# An antibody Fv against ribonuclease H, swap by swap

The starting design is an antibody Fv set against ribonuclease H from Alphaproteobacteria, possibly a single domain of that protein.

Target: MGIKIYTDGSCLGNPGPGGWAAIIILNSVKKELSGGEKNTTNNRMELTAAIKSLEYFKKLKEQKNINETIKVYTDSNYVKDGISSWIYKWEKNNWKTSDKKNVKNIDLWKKLKELTKIYTVEWFWVKGHSNNPMNELADKLAKQATPI

Starting design: VH: EVQLQESGPSLVKPSQTLSLTCSVTGDSITNGFSSWIRKFPGNKLEYMGYIDPDGDTYYHPSLKSRISITRDTSKNQHYLQLSSVTTEDTATYYCANYFTRYWGEGTLVTVSA VL: DIVLTQSPATLSVTPGDSVSLSCRASQSISDKLHWYQQKSHESPRLLIKYAELSLSGIPSRFSGSGSGTDFTLSINSVETEDFGMYFCQQLNEFPLTFGGGTKLEIK

Predicted complex (target, then binder):
């Protein structure tokens, strides 16, 4: 059995209050993580969900010597394309976009990149509002965690 | 819990500046977005704008040249100023906190010569 | 701006009836829609966040559904205290906008 993580983030107004969640499946055992922020964006919540889930595994892996590949499922093209492709150009370009503006959310991107150096992480895109119960649960938990 | 109360004049003359205060108890105004909403005769609601936890503001584009939202965190109050008012600004004005989670009682402001 | 169209404008019912109130958005807002109740001489009260999530203390007879452009607030077995105005609000993007409201009144 592998390690599967389902992440979701949501934000009202954007910017505004938001929430994030991650559902971690390890050896058929489910762990739920969630949290809220009073002033955030959709993309920051999607990134935060991924980061928090991998930070949890950092602690767990250190305790239990877990070496399996981590499969992360996200409905965020921003997260998937960013970590799989855009981040390499950003690092080469000193965290500037092609039109010379600062990359948004650099703080979170750097955290996520560091975590992906520690683990073997595979990223999977899932269509939002699919019939996947874990994706639906992550969605609900993120919205419940939104501080309103 | 969180309670909000608007205060200010109920009558304002055209071309003057409407100034309202929202007094908040039960939580700090820095814990969420502080908003102003108005309700026109005929039950039309308009979200006017906010001041966020960091002090940054947003204003509805139709009001942007006339509106100012500010706050005093030591008094736990936030404020609306709307300049150059006309009779079309006659409405019940609400403050709200945690975006639009908690609403004040509302105060009717009539703009009349 | 995203326009929210509520229908019907007025809904006359007898206590005990079950009703549905419609809110339609001019473009997709995902599920970022709130429902409010406003009784006479009161401020709005948030009933439902994120289209379907009830706030603490809201009677279970209130429920929300929908995603994208079409949303419904359902009231199962209307009680006398439920009469008043109901507004939807989109929170997907600024400017935040409200529907025109549905008046729920006694038949």
């Amino acid at each position: 059995m592998g390690i599967k993580i389902y992440t979701d983030g949501s934000c009202l107004g954007n910017p505004g209050p938001g929430g994030w969640a991650a559902i971690i499946i390890l050896n058929s055992v489910k762990k739920e993580l969630s949290g809220g922020e009073k002033n955030t964006t959709n993309n920051r919540m999607e990134l935060t969900a991924a980061i928090k889930s991998l930070e949890y595994f950092k602690k767990l892996k250190e305790q239990k010597n877990i070496n399996e590949t981590i499969k992360v499922y996200t409905d965020s093209n921003y997260v998937k394309d960013g970590i799989s492709s855009w981040i390499y150009k950003w690092e080469k370009n000193n965290w500037k976009t092609s039109d010379k503006k600062n990359v948004k959310n650099i703080d979170l991107w750097k955290k996520l990149k560091e975590l992906t150096k520690i683990y073997t992480v595979e990223w999977f895109w899932v269509k939002g509002h699919s019939n996947n119960p874990m994706n639906e649960l992550a969605d609900k938990l993120a919205k419940q965690a939104t501080p309103i | 819990e969180v309670q909000l109360q608007e205060s200010g004049p109920s009558l304002v003359k055209p071309s003057q500046t409407l100034s309202l205060t929202c007094s908040v108890t039960g939580d700090s105004i820095t814990n969420g977005f502080s908003s102003w909403i108005r309700k026109f005769p005929g039950n039309k609601l308009e979200y006017m704008g906010y001041i966020d936890p960091d002090g940054d503001t947003y204003y509805h584009p139709s009001l942007k040249s006339r509106i100012s939202i500010t706050r005093d965190t030591s008094k736990n109050q936030h404020y609306l100023q709307l300049s150059s008012v006309t009779t079309e600004d006659t409405a019940t004005y609400y403050c709200a906190n945690y975006f639009t989670r908690y609403w004040g009682e509302g105060t009717l402001v009539t703009v009349s010569a | 701006d995203i326009v929210l169209t509520q229908s019907p404008a007025t809904l006359s019912v007898t206590p005990g009836d079950s009703v549905s109130l419609s809110c339609r958005a001019s473009q997709s807002i995902s599920d970022k829609l709130h429902w409010y109740q406003q009784k006479s001489h009161e401020s709005p009260r948030l009933l439902i966040k994120y289209a379907e999530l009830s706030l603490s203390g809201i009677p279970s007879r209130f429920s929300g559904s929908g995603s994208g452009t079409d949303f419904t607030l359902s009231i199962n077995s209307v009680e006398t205290e439920d009469f008043g105005m109901y507004f939807c609000q989109q929170l997907n993007e600024f400017p935040l906008t409200f529907g025109g409201g549905t008046k729920l009144e006694i038949k």

Binder residues carry H: or L: for the heavy or light chain, and target residues have no prefix. Numbering runs sequentially along each chain and follows no antibody scheme.

The target's L12–P17 loop lies against H:F33, H:F99, L:L91 and L:F94. CDR-H2 meets N39, L:K32 hydrogen-bonds to N42 and the C11 backbone, L:Y50 hydrogen-bonds to S10 and T146, and L:D31 forms a salt bridge with K143.

Every structure and binding effect here is a prediction model's best guess, and none has been measured. Each mutant is compared with its parent, the best design so far.

## 1. H:G32→N + L:L53→F + L:N92→D

What happens to affinity when H:G32→N + L:L53→F + L:N92→D is introduced? Predicted affinity falls sharply, and the parent stays.

In the parent, L:L53 rests on K143, H:G32 grazes K38, and L:N92 grazes G13 and N14. The mutant cannot be placed reliably on the target, so no single swap can be blamed.

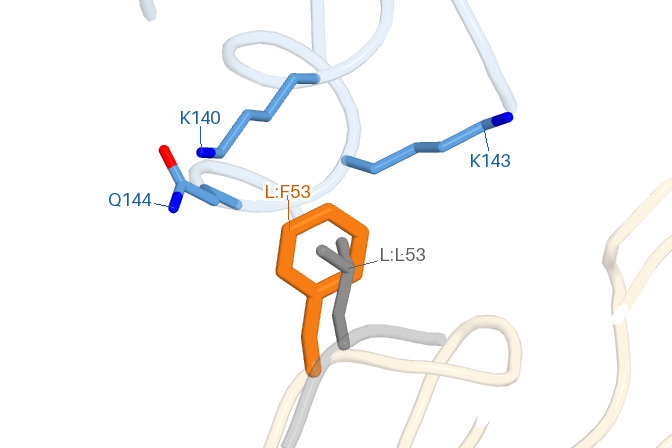
L:L53→F near K140, K143 and Q144, with the old side chain gray, the new one orange and target residues blue. Throughout, dashed lines are the polar contacts of just the one model drawn; some don't hold up in repeat predictions, and the text doesn't count them.

## 2. H:P53→N

How, does H:P53→N change binding? It severely erodes predicted binding, so the swap is dropped.

The CDR-H2 proline sits against N39, and with asparagine no dependable binding arrangement emerges. The rigid ring may help hold this loop in shape.

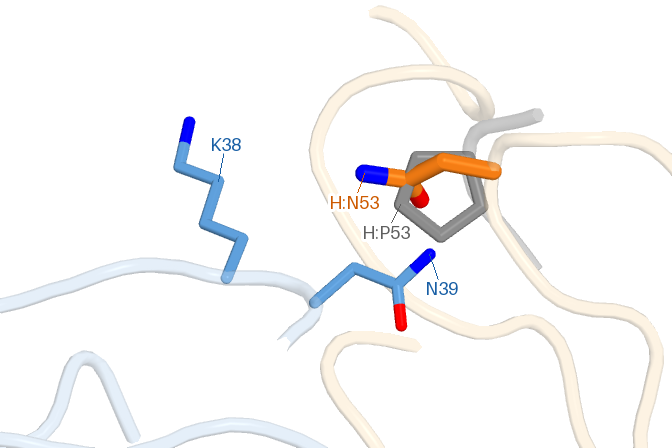
H:P53→N beside the target's K38 and N39.

## 3. H:D52→N

Does binding get worse or better with H:D52→N? Better, by the prediction, and this mutant becomes the parent.

The CDR-H2 aspartate presses against N39 and hydrogen-bonds to it, whereas asparagine only brushes it. These contacts do not explain the gain. Possibly a neutral amide costs less than a charge to take out of water.

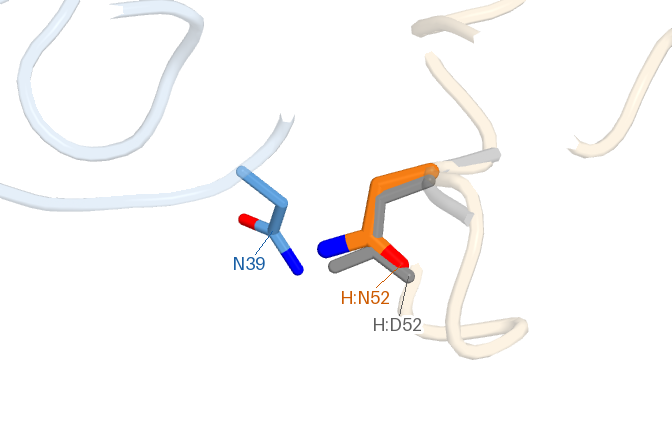
H:D52→N beside the target's N39.

## 4. H:Y98→E

True or false: the H:Y98→E mutant binds less tightly than the parent? False; computed binding is roughly equal, and the parent is kept.

The CDR-H3 tyrosine skims P147 and I148, while glutamate forms a salt bridge with K38. H:F99 gains contact with I148, and L:K49 bonds to the Q144 and T146 backbones. However, H:T30 and H:P53 let go of K38, so gains and losses may cancel.

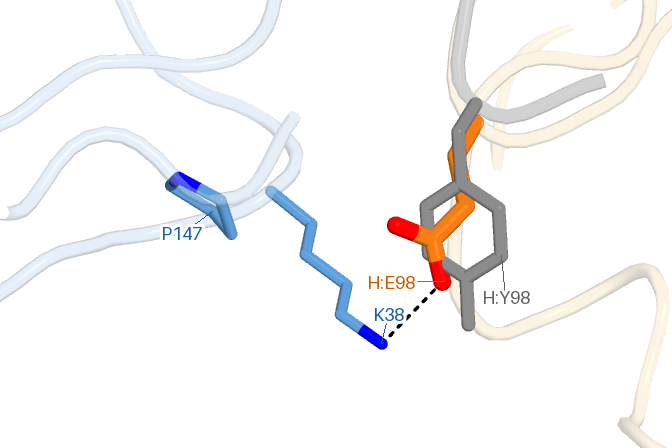
H:Y98→E with the target's K38 and P147.

## 5. L:L91→F

Would trading the parent for the L:L91→F mutant improve the design? No, it is a large predicted setback and is discarded.

This CDR-L3 leucine nestles against L12, and its backbone hydrogen-bonds to that of G13. The mutant yields no trustworthy complex, perhaps because an aromatic ring is too bulky where the backbones come so close.

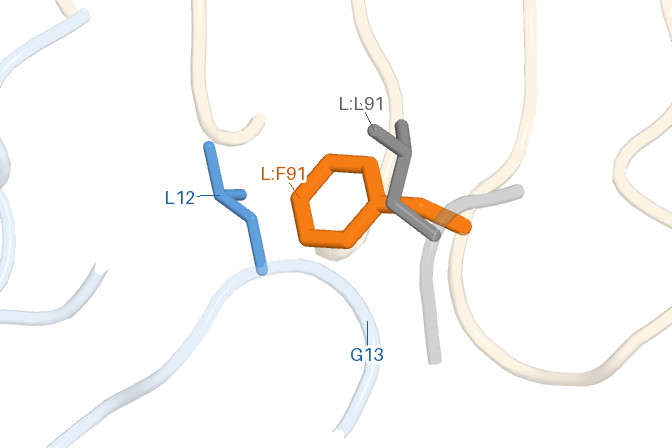
L:L91→F beside the target's L12 and G13.

## 6. H:F99→L + L:K32→P + L:L96→I

What does H:F99→L + L:K32→P + L:L96→I do to affinity? Modelled affinity drops steeply, and the parent stands.

In the parent, H:F99 covers L12, G13 and P17, and L:L96 grazes G13. L:K32 touches L12 and bonds to N42 and the C11 backbone. Proline cannot donate those hydrogen bonds, but the mutant's placement is uncertain and the swaps cannot be separated.

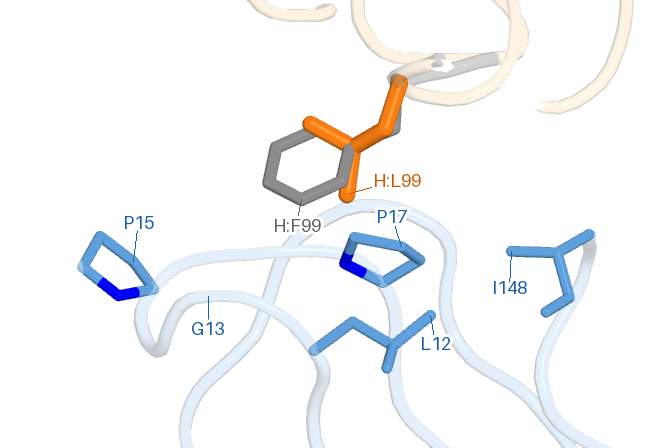
H:F99→L among the target's L12, G13, P15, P17 and I148.

## 7. H:F99→Y

Briefly, how does H:F99→Y alter binding? It weakens predicted binding and is not kept.

Tyrosine stays on G13 and P17 and adds a hydrogen bond to the P15 backbone, but it leaves L12. H:T30 and H:P53 also lose K38. The new bond apparently fails to repay the lost contacts, suggesting that a wholly nonpolar ring suits this spot better.

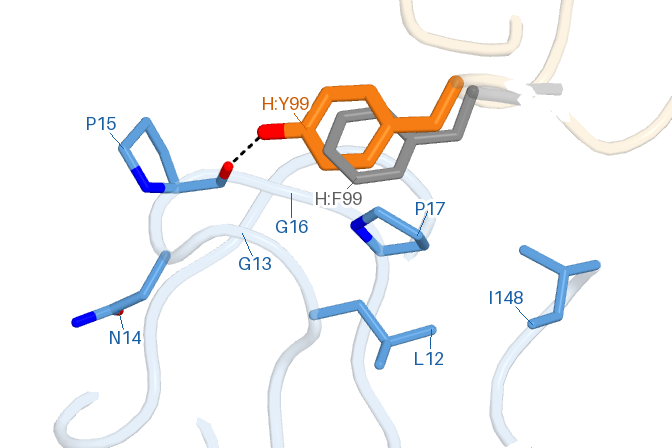
H:F99→Y with the target's L12–P17 loop and I148.

## 8. H:F99→Y + L:Y50→F + L:L53→P

Is binding worse or better with H:F99→Y + L:Y50→F + L:L53→P? It is expected to be far worse, so the parent remains.

H:Y99 again leaves L12 and bonds to the P15 backbone, now touching G16 too. Lacking a hydroxyl, L:F50 loses the bonds to S10 and T146. L:P53 comes away from K143, while L:D31 gains H129. The drop exceeds that for H:F99→Y alone, which implicates the CDR-L2 swaps without singling out either.

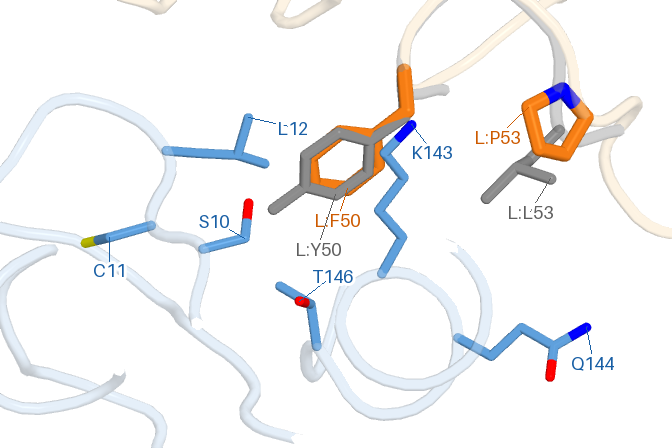
L:Y50→F + L:L53→P near the target's S10, L12, K143, Q144 and T146.

## 9. H:F33→K

Is it true that the H:F33→K mutant binds less tightly than the parent? True, in the model, and the swap is left behind.

The CDR-H1 phenylalanine spreads across P15, G16 and N39, whereas lysine only hydrogen-bonds to N39. H:T30 loses K38, and H:P53 loses K38 and N39. New contacts from L:H34 and L:K49 near the target's C-terminus do not appear to compensate. A flat ring probably covers this proline–glycine surface better than a flexible, charged chain.

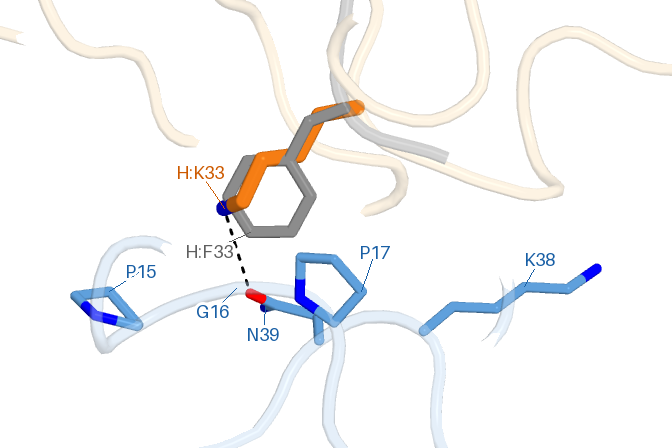
H:F33→K with the target's P15–P17, K38 and N39.

## 10. H:T30→L + H:F33→V + L:L53→I

Would H:T30→L + H:F33→V + L:L53→I improve on the parent? No, the prediction is a major setback, and nothing carries forward.

H:L30 loses the backbone bond to K38, H:P53 also leaves K38, and H:V33 has no lasting target contact. L:I53 keeps K143 and adds Q144, and H:N52 and L:K49 gain contacts. Losing the H:F33 ring plausibly hurts again, though its share is not isolated.

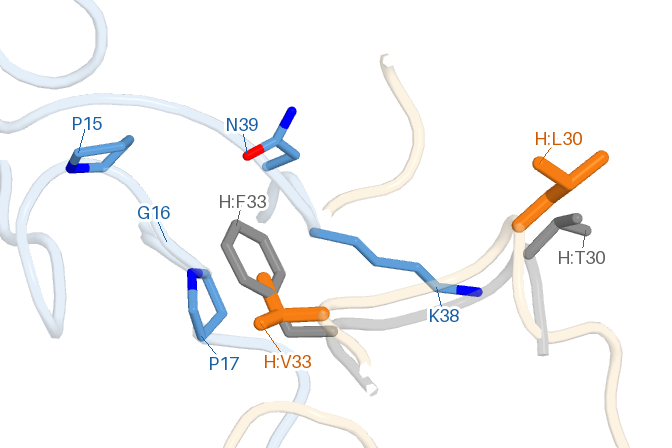
H:F33→V + H:T30→L near the target's P15–P17, K38 and N39.

## 11. L:Y50→L + L:L91→T + L:E93→Q

Where does affinity go with L:Y50→L + L:L91→T + L:E93→Q? Computed affinity falls a long way, leaving the parent in place.

L:L50 keeps L12 and K143 but loses S10 and T146. L:T91 retains the backbone bond to G13 but leaves L12, and L:Q93 loses a faint touch on G13. L:K32 also gives up its bonds to C11 and N42. The grip around S10–L12 seems to loosen broadly, with no one swap clearly responsible.

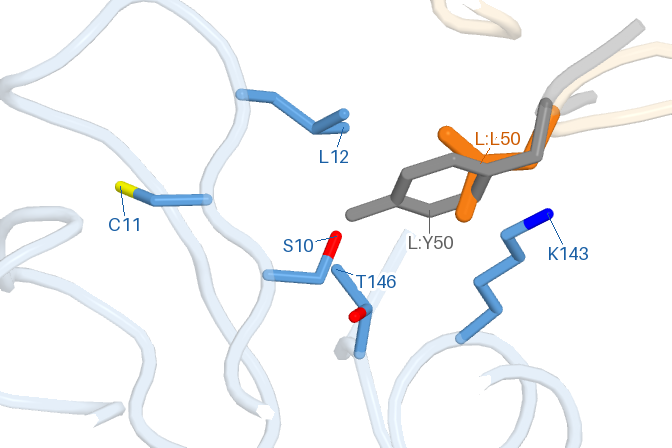
L:Y50→L with the target's S10–L12, K143 and T146.

## 12. L:F94→Y

In short, how does L:F94→Y affect binding? It boosts predicted binding, making this mutant the new parent.

The CDR-L3 ring stays on G13, and the added hydroxyl reaches the P15 backbone, although H:F33 slips off P15. Unlike H:F99→Y, this swap adds a hydrogen bond while keeping the ring's own packing, which likely explains the gain.

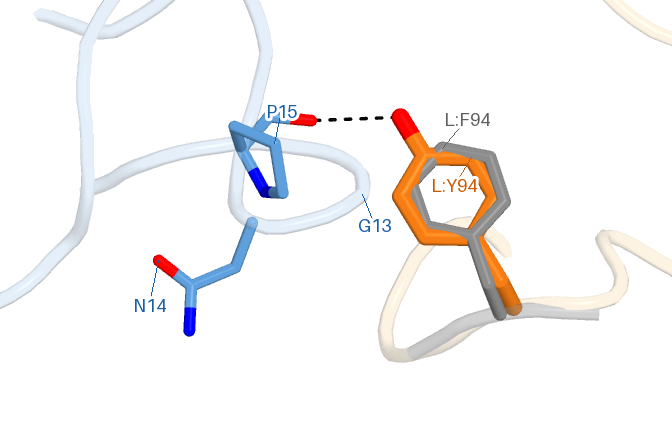
L:F94→Y beside the target's G13, N14 and P15.

## 13. H:Y98→N + L:S30→D + L:L91→A

Does H:Y98→N + L:S30→D + L:L91→A make binding worse or better? Better, as modelled, and all three swaps join the parent.

H:N98 exchanges tyrosine's contact with I148 for packing against K38 and a bond to the P147 backbone. L:D30 hydrogen-bonds to H129, which serine only grazes. L:A91, though small, keeps both L12 and the backbone bond to G13.

Elsewhere, H:D27 gains a salt bridge with K38, H:F33 regains P15, H:F99 trades G13 for I148, and L:K32 loses its bond to N42. The credit belongs to the set as a whole.

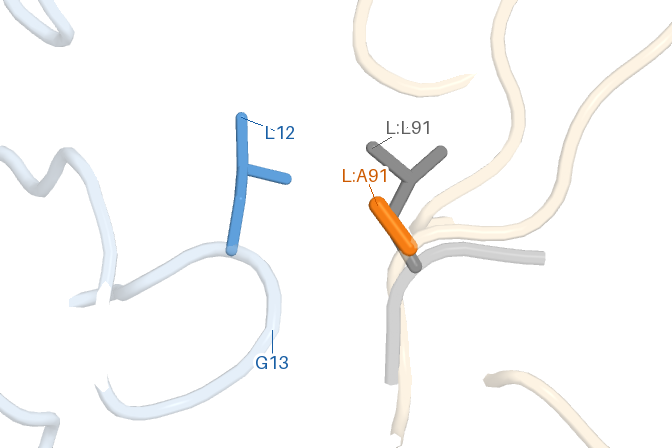
L:L91→A beside the target's L12 and G13.

## 14. H:G32→Y + H:Y50→Q + L:Y94→F

True or false: H:G32→Y + H:Y50→Q + L:Y94→F loosens binding relative to the parent? True; predicted binding is much weaker, and the parent is retained.

H:Y32 turns a glancing contact with K38 into packing and a hydrogen bond, but H:N98 leaves K38 and H:D54 loses its bond to N39. H:Q50 loses a light touch on P15, and L:F94 cannot bond to the P15 backbone. Undoing the swap from mutant 12 probably accounts for part of the drop.

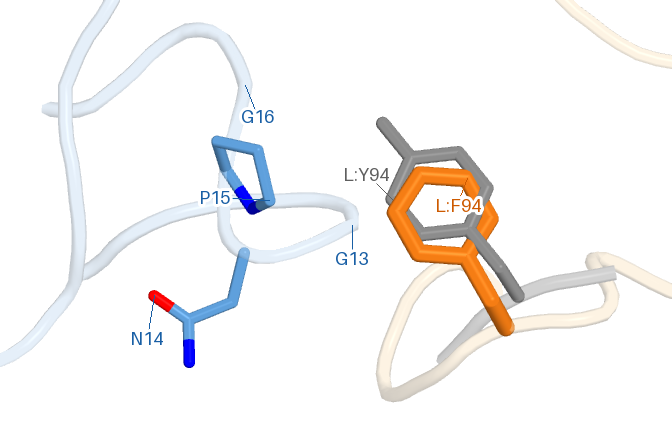
L:Y94→F alongside the target's G13–G16.

## 15. L:D30→N

Would replacing the parent with the L:D30→N mutant be an improvement? No, it is predicted to be a sideways move, so aspartate stays.

Asparagine only brushes H129, and the hydrogen bond disappears. That bond and the negative charge therefore seem to matter little.

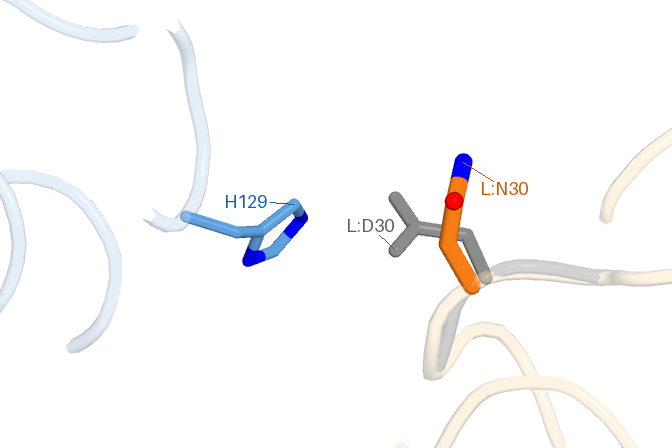
L:D30→N beside the target's H129.

## Which design comes out ahead?

Mutant 13 is the overall best, carrying H:D52→N + H:Y98→N + L:S30→D + L:L91→A + L:F94→Y. It is predicted to bind far better than the start, with a confidently modelled interface.

Final design: VH: EVQLQESGPSLVKPSQTLSLTCSVTGDSITNGFSSWIRKFPGNKLEYMGYINPDGDTYYHPSLKSRISITRDTSKNQHYLQLSSVTTEDTATYYCANNFTRYWGEGTLVTVSA VL: DIVLTQSPATLSVTPGDSVSLSCRASQSIDDKLHWYQQKSHESPRLLIKYAELSLSGIPSRFSGSGSGTDFTLSINSVETEDFGMYFCQQANEYPLTFGGGTKLEIK

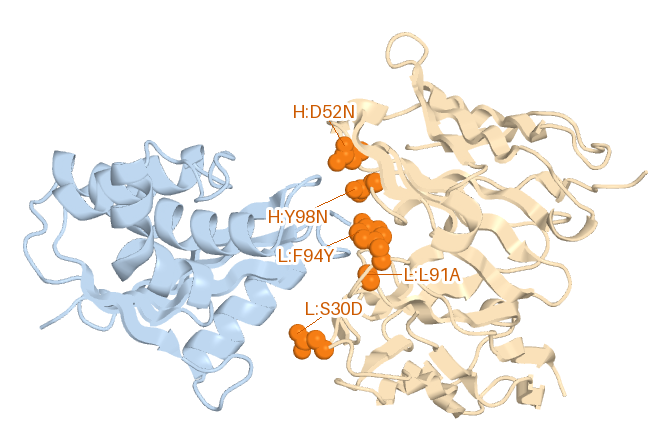
The whole final complex, with the target pale blue, the binder pale orange and side chains that differ from the start as orange spheres.

## What does this target want from a binder?

The predictions favor close packing around the L12–P17 loop, supported by hydrogen bonds to the target's backbone. That means nonpolar rings at H:F33 and H:F99, a tyrosine at L:Y94 to reach P15, and alanine or leucine at L:91 beside L12 and G13. Near N39, they favor proline at H:53 and asparagine over aspartate at H:52.

L:Y50, whose hydroxyl bonds to S10 and T146, and L:K32, which bonds to the C11 backbone, also look worth keeping, though the evidence comes only from combined swaps. H:98 and L:30 appear more tolerant of different polar side chains.

The predictions argue against a bulky ring at L:91, a hydroxyl at H:99, and removing the ring at H:33. An added hydrogen bond looks most useful where the side chain also keeps its existing packing.